Designing a minibinder against a bacterial nucleotidyltransferase domain

An exposed leucine on a target helix is the landmark of this site, with the starting binder's first and second helices closing around it. The target is a bacterial nucleotidyltransferase domain-containing protein, and the binder has 64 residues. Nothing here is measured: every structure and outcome is predicted.

Target sequence: MASQFGLDASVIHRIRETLAGFPEIRRAVLYGSRAKGDFRPGSDIDLTLDTEGDTSLGFLYRVMEAIEELDLIYSFDISLFAHIENENLIEHIERVGVAFYHAETFAAEQAEKGRRLIYSEQSYQSEA

Starting binder: VRILRRFVRRIIRNSSNEEIFKELKEFIRYYIKQAKKKGDKEATREAEKLYREFVRYYRRFLRR

Folding the sequences together gives this model.
Amino acid sequence: MASQFGLDASVIHRIRETLAGFPEIRRAVLYGSRAKGDFRPGSDIDLTLDTEGDTSLGFLYRVMEAIEELDLIYSFDISLFAHIENENLIEHIERVGVAFYHAETFAAEQAEKGRRLIYSEQSYQSEA
Amino acid sequence: VRILRRFVRRIIRNSSNEEIFKELKEFIRYYIKQAKKKGDKEATREAEKLYREFVRYYRRFLRR
């Protein structure tokens, strides 16, 4: 409903839902122009991932593939934070980065949303 | 191959880690092997071209 980062709420949710399909992803941080608020309509969505366990390039490729399958109009720059060595980029992320996704918070929100959808559908008809 | 080419480009932009580039080289080789097994000649040809481009970049990186 409300837009953030120059993105519709539905777009944000679809991205988060896709990330939730990868249990290894514990957190995603948005950085770059969309985090700073000086983006243009064509600006990349810059995400870096905080993961548990082995951070292989094969894993990162699978995540990128899943995001590309959403067929959104946006360009994504997705990385694993553990792979970033550029000090200027690290400082930028630490300075302007905004939590975009937390696995535990998202799971809690989906459980609550599921309850609200059930009640919305059932409030006038039936309860499961 | 388009997704692979974009993936490689972004890794190069975001890292200068020799171990990551070594892993990337092996990943492209794996991709080529899988494309050949599927008989996807276009994907094979494009991925082999990408591999050669990456190896050339990597050699310059090793030299500094």

Each candidate is built on and compared with the best design so far, called the parent. Mutated residues are always the binder's, and the partners they touch are the target's.

Candidate 1 puts leucine in place of Phe7 and glutamine in place of Arg10, both in the first helix. Phe7 rests against Leu57, Leu60, Tyr61 and Met64, while Arg10 forms a salt bridge with Asp77 and a hydrogen bond to the Phe76 backbone. The pair is strongly favored by the calculation and becomes the parent. Leu7 keeps the aliphatic partners, Gln10 bonds to the Ile78 backbone and touches Ser79, and binder Asn14 gains backbone hydrogen bonds with Glu85 and Asn86. Smaller side chains may let the helix settle better, though neither mutation is isolated.

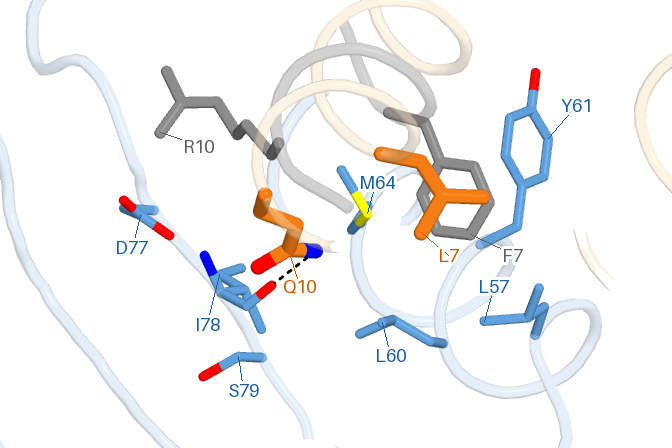
Leucine at 7 and glutamine at 10 near target Leu57, Met64 and Ile78, with old side chains gray, new ones orange and target residues blue. Throughout, dashed lines are the polar contacts of just the one model drawn; the text follows the consensus of the predictions, so the two can differ.

Candidate 2 has phenylalanine in place of Leu24, which touches Leu57, and leucine in place of Phe27, which covers Gly58 and Tyr61. This second-helix swap is predicted to be very harmful. Both new residues reach Leu57, but Leu27 leaves Gly58, suggesting that the ring's location matters.

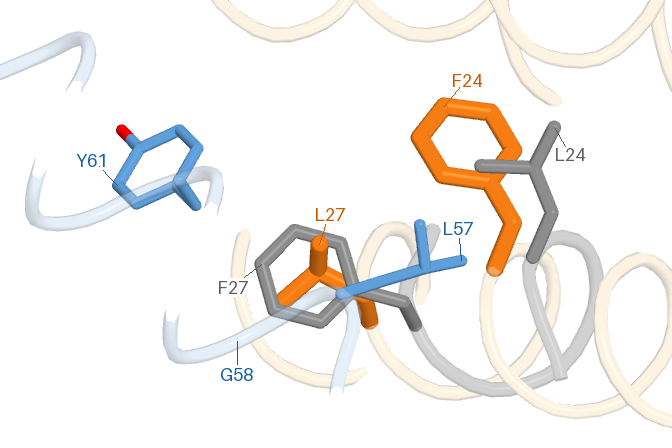
Leucine at 27 and phenylalanine at 24 beside target Leu57, Gly58 and Tyr61.

Candidate 3 carries leucine in place of Ile3, methionine in place of both Leu4 and Ile11, and phenylalanine in place of Gln10. Ile3 lies against Tyr61, Met64, Glu65 and Glu68, Leu4 grazes Tyr61, Gln10 meets Ile78 and Ser79, and Ile11 touches Leu57. The set is predicted to be harmless but no better, so the parent stays. Phe10 reaches Ile84 and Leu89 and Met11 shifts to His83, but the Ile78 bond goes. Gains and losses may cancel.

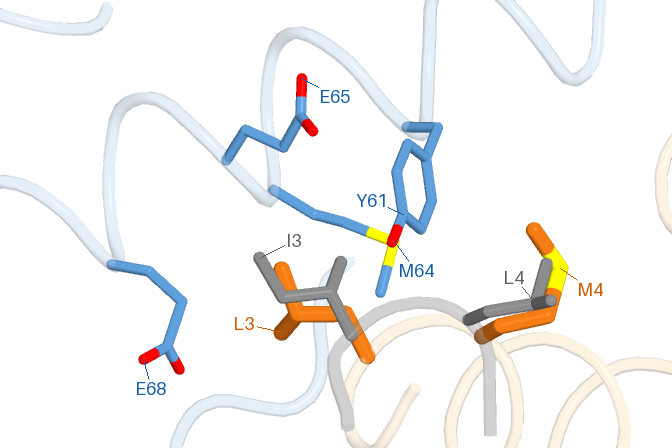
Leucine at 3 and methionine at 4 near target Tyr61, Met64, Glu65 and Glu68.

Candidate 4 tries serine in place of Asn17, a loop residue hydrogen-bonded to Glu85, and tyrosine in place of Glu23, which touches Leu57 and bonds to its backbone. The calculation strongly disfavors it. Ser17 preserves the Glu85 contacts, so suspicion falls on Tyr23, which still touches Leu57 but may be too bulky there.

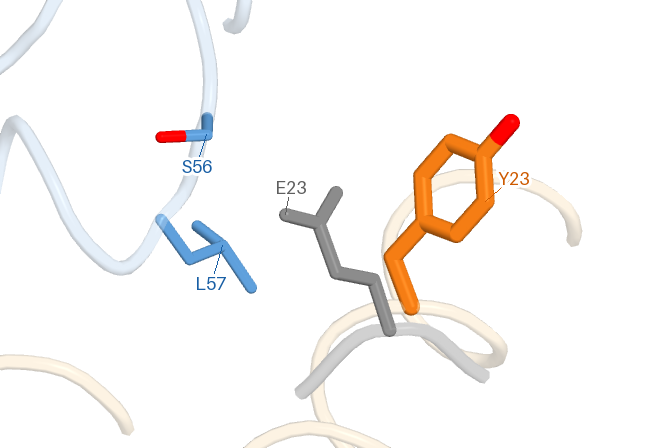
Tyrosine at 23 beside target Ser56 and Leu57.

Candidate 5 combines glutamate in place of Arg6, valine in place of Ile11, tyrosine in place of Ser15 and arginine in place of Asn17. Arg6 pairs with Glu68, Ile11 touches Leu57, Ser15 brushes His83 and Glu85, and Asn17 holds Glu85. The result is heavily disfavored, with no reliable bound arrangement. Repulsion between Glu6 and target Glu68 is one plausible cause.

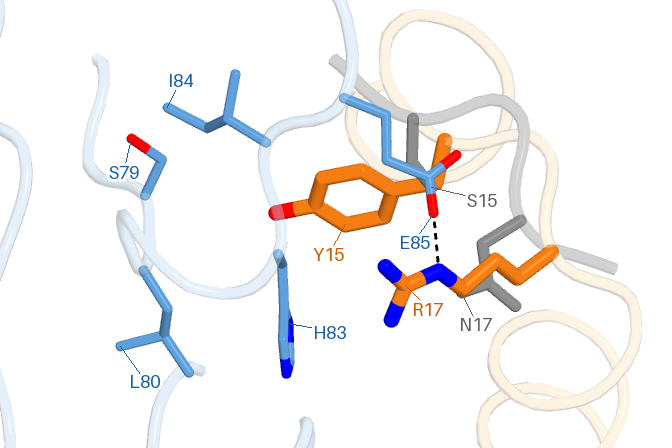
Tyrosine at 15 and arginine at 17 near target His83, Ile84 and Glu85.

Candidate 6 brings phenylalanine in place of Leu4, lysine in place of Leu7, asparagine in place of Ser15 and proline in place of Ile20. Leu4 and Ser15 hardly reach the target, whereas Leu7 sits among Leu57, Leu60 and Met64, and Ile20 meets His83. These mutations are predicted to be very harmful, and the binder's placement becomes uncertain. A charge in a hydrophobic patch and a proline in a helix are both likely liabilities.

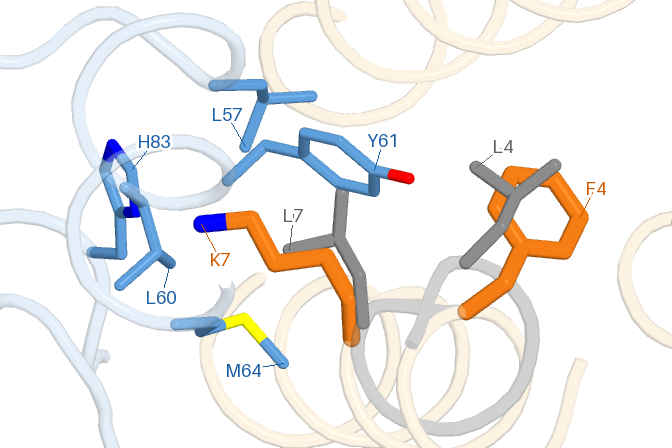
Lysine at 7 and phenylalanine at 4, overlaid on the parent's pose, near target Leu57, Tyr61 and Met64.

Candidate 7 uses glutamate in place of Leu4, at the edge of Tyr61, and methionine in place of Leu7, in that hydrophobic patch. It is strongly disfavored by the calculation. No trustworthy complex emerges, so contacts cannot show which mutation is responsible.

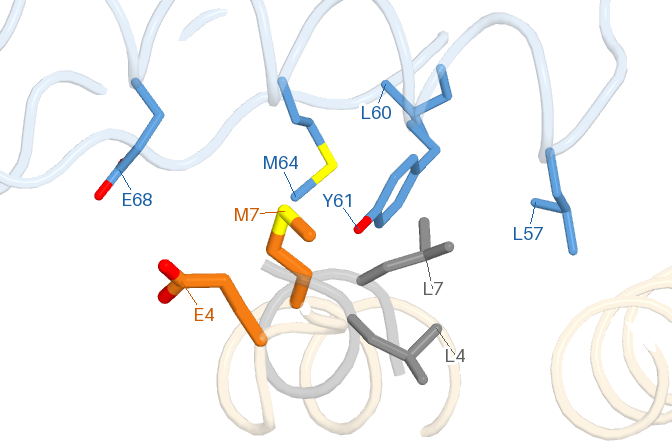
Methionine at 7 and glutamate at 4, overlaid on the parent's pose, near target Leu60, Tyr61 and Met64.

Candidate 8 has threonine in place of Gln10, the partner of Ile78 and Ser79, and valine in place of Ile11, on Leu57. The calculation has no real preference, and the parent remains. Both shorter residues keep their packing, and the lost Ile78 bond appears dispensable.

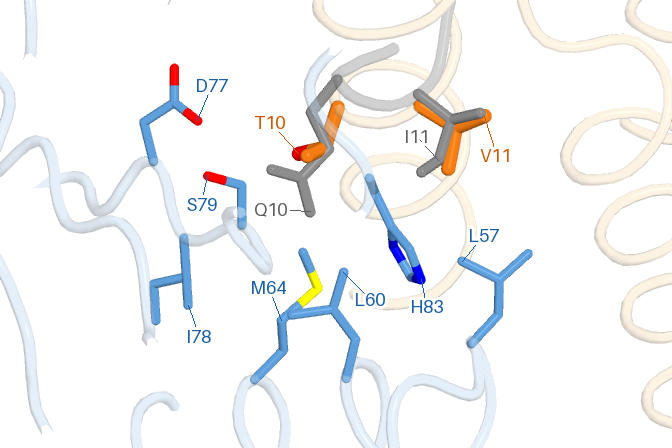
Threonine at 10 and valine at 11 near target Leu57, Ile78 and Ser79.

Candidate 9 puts lysine in place of Arg6, which pairs with Glu68, and asparagine in place of Ser16, which skims Glu85. This is predicted to be helpful, and both mutations carry forward. Lys6 keeps the salt bridge and adds a hydrogen bond to the Phe76 backbone, while the backbone of Asn16 bonds to Glu85. Either addition could explain the gain.

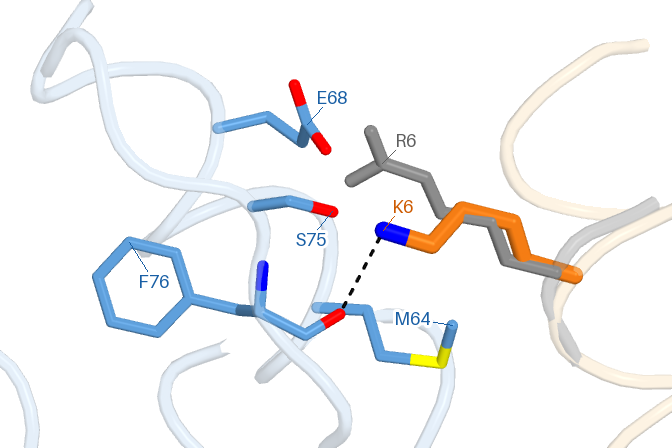
Lysine at 6 near target Glu68 and Phe76.

Candidate 10 takes glutamine in place of Ile3, which spans the target helix from Tyr61 to Glu68, and tryptophan in place of Glu23, beside Leu57. The calculation disfavors it sharply and finds no dependable docking. Weaker hydrophobic packing at 3 or crowding at 23 could be responsible.

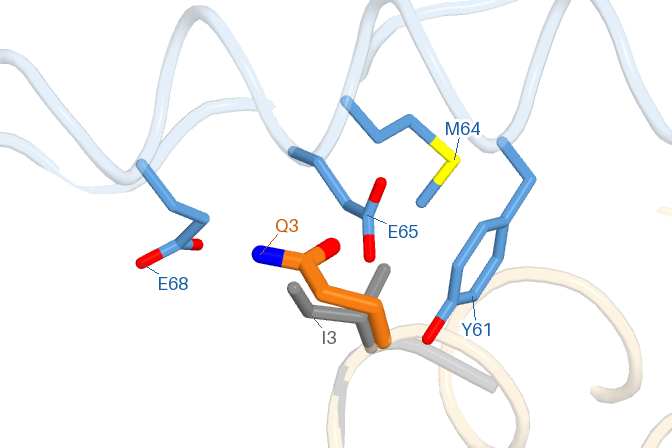
Glutamine at 3, overlaid on the parent's pose, near target Tyr61, Met64 and Glu68.

Candidate 11 has leucine in place of Ile20, now touching Leu57 and His83, and leucine in place of Tyr58, a third-helix residue without lasting target contact. It is favored and becomes the parent. Neither position changes partners, so the contacts leave the gain unexplained.

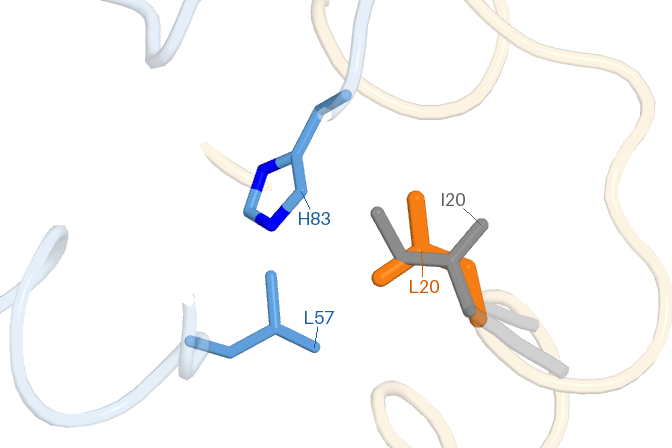
Leucine at 20 with target Leu57 and His83.

Candidate 12 sets arginine in place of Lys6, which links Glu68 and Phe76, and methionine in place of Leu20, against Leu57 and His83. The pair is predicted to be harmful. Met20 keeps both partners, but Arg6 loses the Phe76 bond and binder Ile11 leaves His83, which may account for the decline.

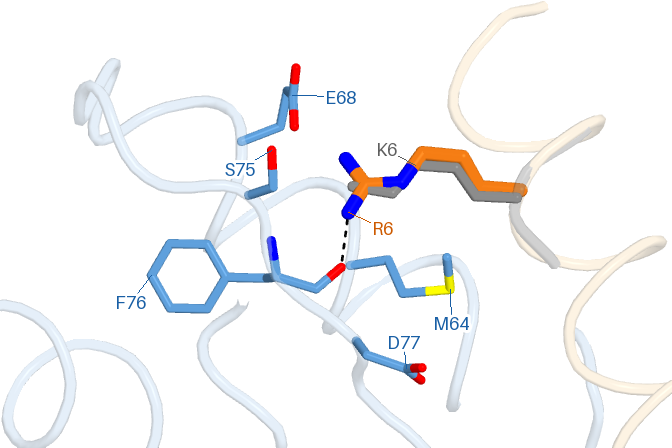
Arginine at 6 near target Glu68, Phe76 and Asp77.

Candidate 13 alters the same contacts with phenylalanine in place of Lys6 and tyrosine in place of Leu20. It is strongly disfavored. Tyr20 adds a hydrogen bond to His83, but Phe6 merely leans on Met64. Giving up lysine's salt bridge and backbone bond probably costs more than the rings return.

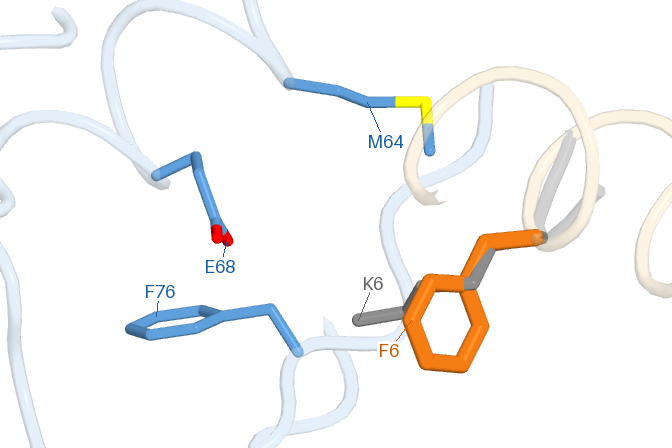
Phenylalanine at 6 near target Met64, Glu68 and Phe76.

Candidate 14 introduces arginine in place of Ile11, which touches Leu57 and His83, and phenylalanine in place of Glu23, bonded to the Leu57 backbone. The predicted harm is large, and no convincing complex forms. Arginine may suit that nonpolar contact poorly. Every candidate with an aromatic at 23 fares badly too, though always alongside another mutation.

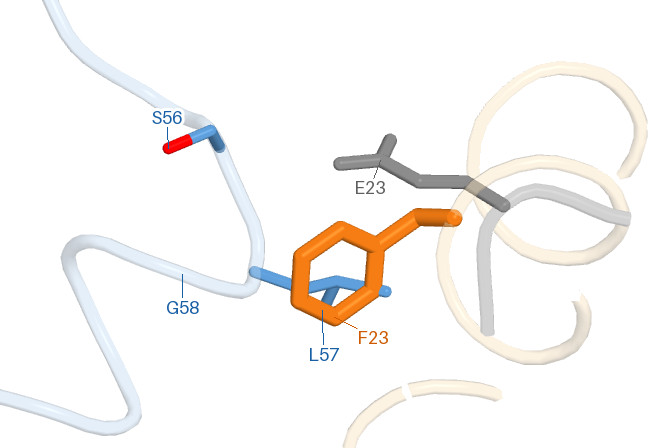
Phenylalanine at 23, overlaid on the parent's pose, near target Ser56, Leu57 and Gly58.

Candidate 15 has threonine in place of Gln10, valine in place of Asn14, arginine in place of Lys41 and tyrosine in place of Phe54. Gln10 meets Ile78 and Ser79, Asn14 touches Ile84 and pairs its backbone with Glu85 and Asn86, and the third-helix residues lack steady partners. The calculation favors the set, making it the parent. Val14 retains those contacts and adds His83 and Leu89, while Thr10 touches Met64 and Ser79. Valine's wider hydrophobic contact is a plausible reason, but is not isolated. Binder Glu23 loses its Leu57 hydrogen bond, which therefore seems nonessential.

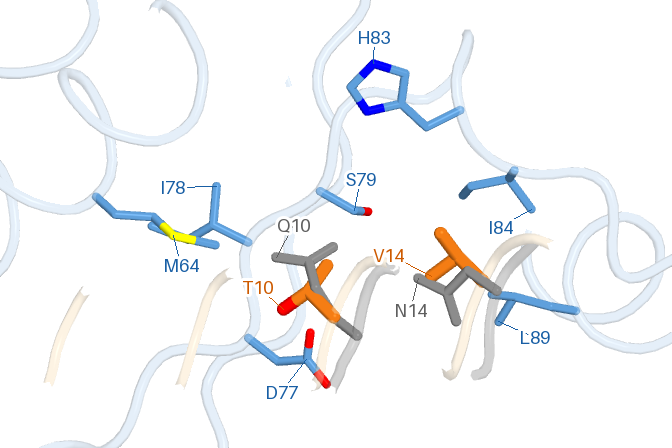
Valine at 14 and threonine at 10 near target Ser79, His83, Ile84 and Leu89.

Candidate 16 puts tyrosine in place of both Asn17, on Glu85, and Phe27, on Leu57, Gly58 and Tyr61. This is predicted to be harmful. Tyr27 keeps its partners, but Tyr17 lacks the side-chain bond to Glu85 and binder Lys6 releases Phe76. Those losses or the added hydroxyl at 27 may contribute.

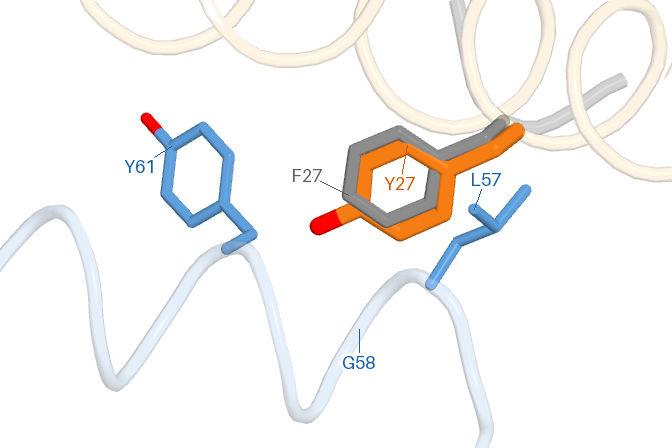
Tyrosine at 27 beside target Leu57, Gly58 and Tyr61.

Candidate 17 carries serine in place of Asn17, on Glu85, and methionine in place of Val55, which has no regular target partner. It is predicted to be harmless, without gain, and is not kept. Ser17 retains only its backbone bond to Glu85, suggesting the side-chain bond is optional.

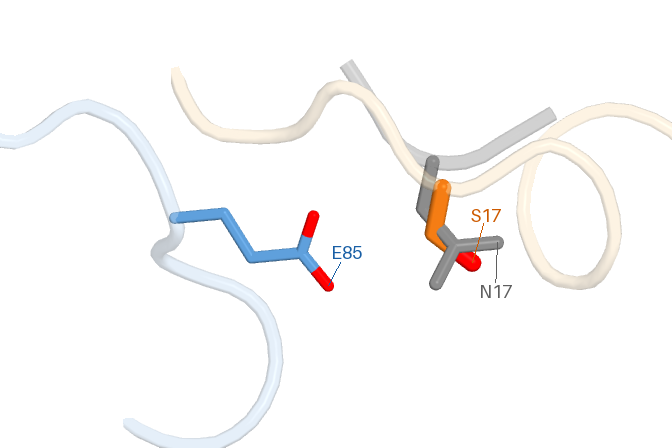
Serine at 17 with target Glu85.

Candidate 18 tries valine in place of Ile11, against Leu57 and His83, and arginine in place of Lys33, which makes no sustained target contact. It is neither favored nor disfavored, and the parent stands. Val11 only grazes Leu57, while binder Glu23 regains its bond there, perhaps compensating.

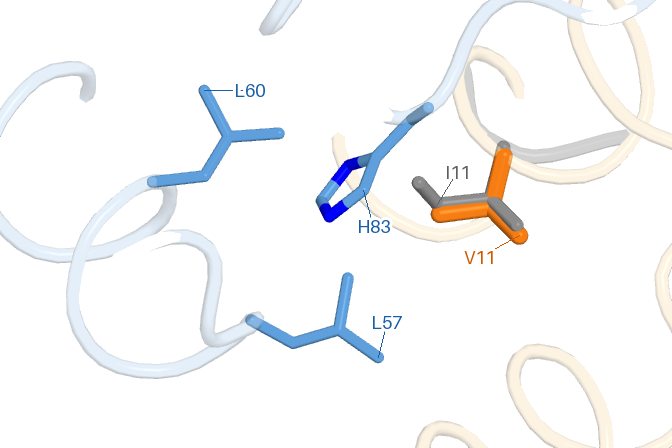
Valine at 11 near target Leu57, Leu60 and His83.

The best design is candidate 15, strongly favored over the start by the calculation. It carries Lys6, Leu7, Thr10, Val14, Asn16, Leu20, Arg41, Tyr54 and Leu58.

Final binder: VRILRKLVRTIIRVSNNEELFKELKEFIRYYIKQAKKKGDREATREAEKLYREYVRYLRRFLRR

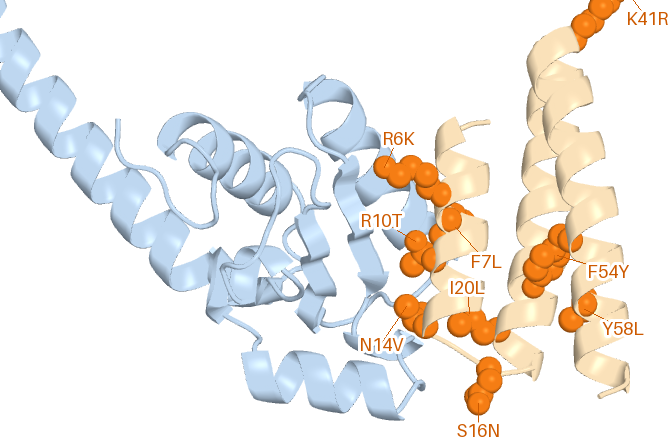
The final complex, with the target pale blue, the binder pale orange and side chains that differ from the start as orange spheres.

The predictions favor a hydrophobic binder face over target Leu57, Leu60, Tyr61 and Met64, built from isoleucine at 3, leucine at 7, 20 and 24, isoleucine or valine at 11, and phenylalanine at 27. At one edge they prefer lysine at 6, reaching target Glu68 and the Phe76 backbone. At the other they prefer valine at 14, against target His83, Ile84 and Leu89, with backbone bonds to Glu85 and Asn86. Binder position 10 accepts varied uncharged residues, and 17 seems to suit a small polar one. They argue against charges at 7 or 11, an acid or ring at 6, and aromatics at 23, although each warning rests on mutations made in combination.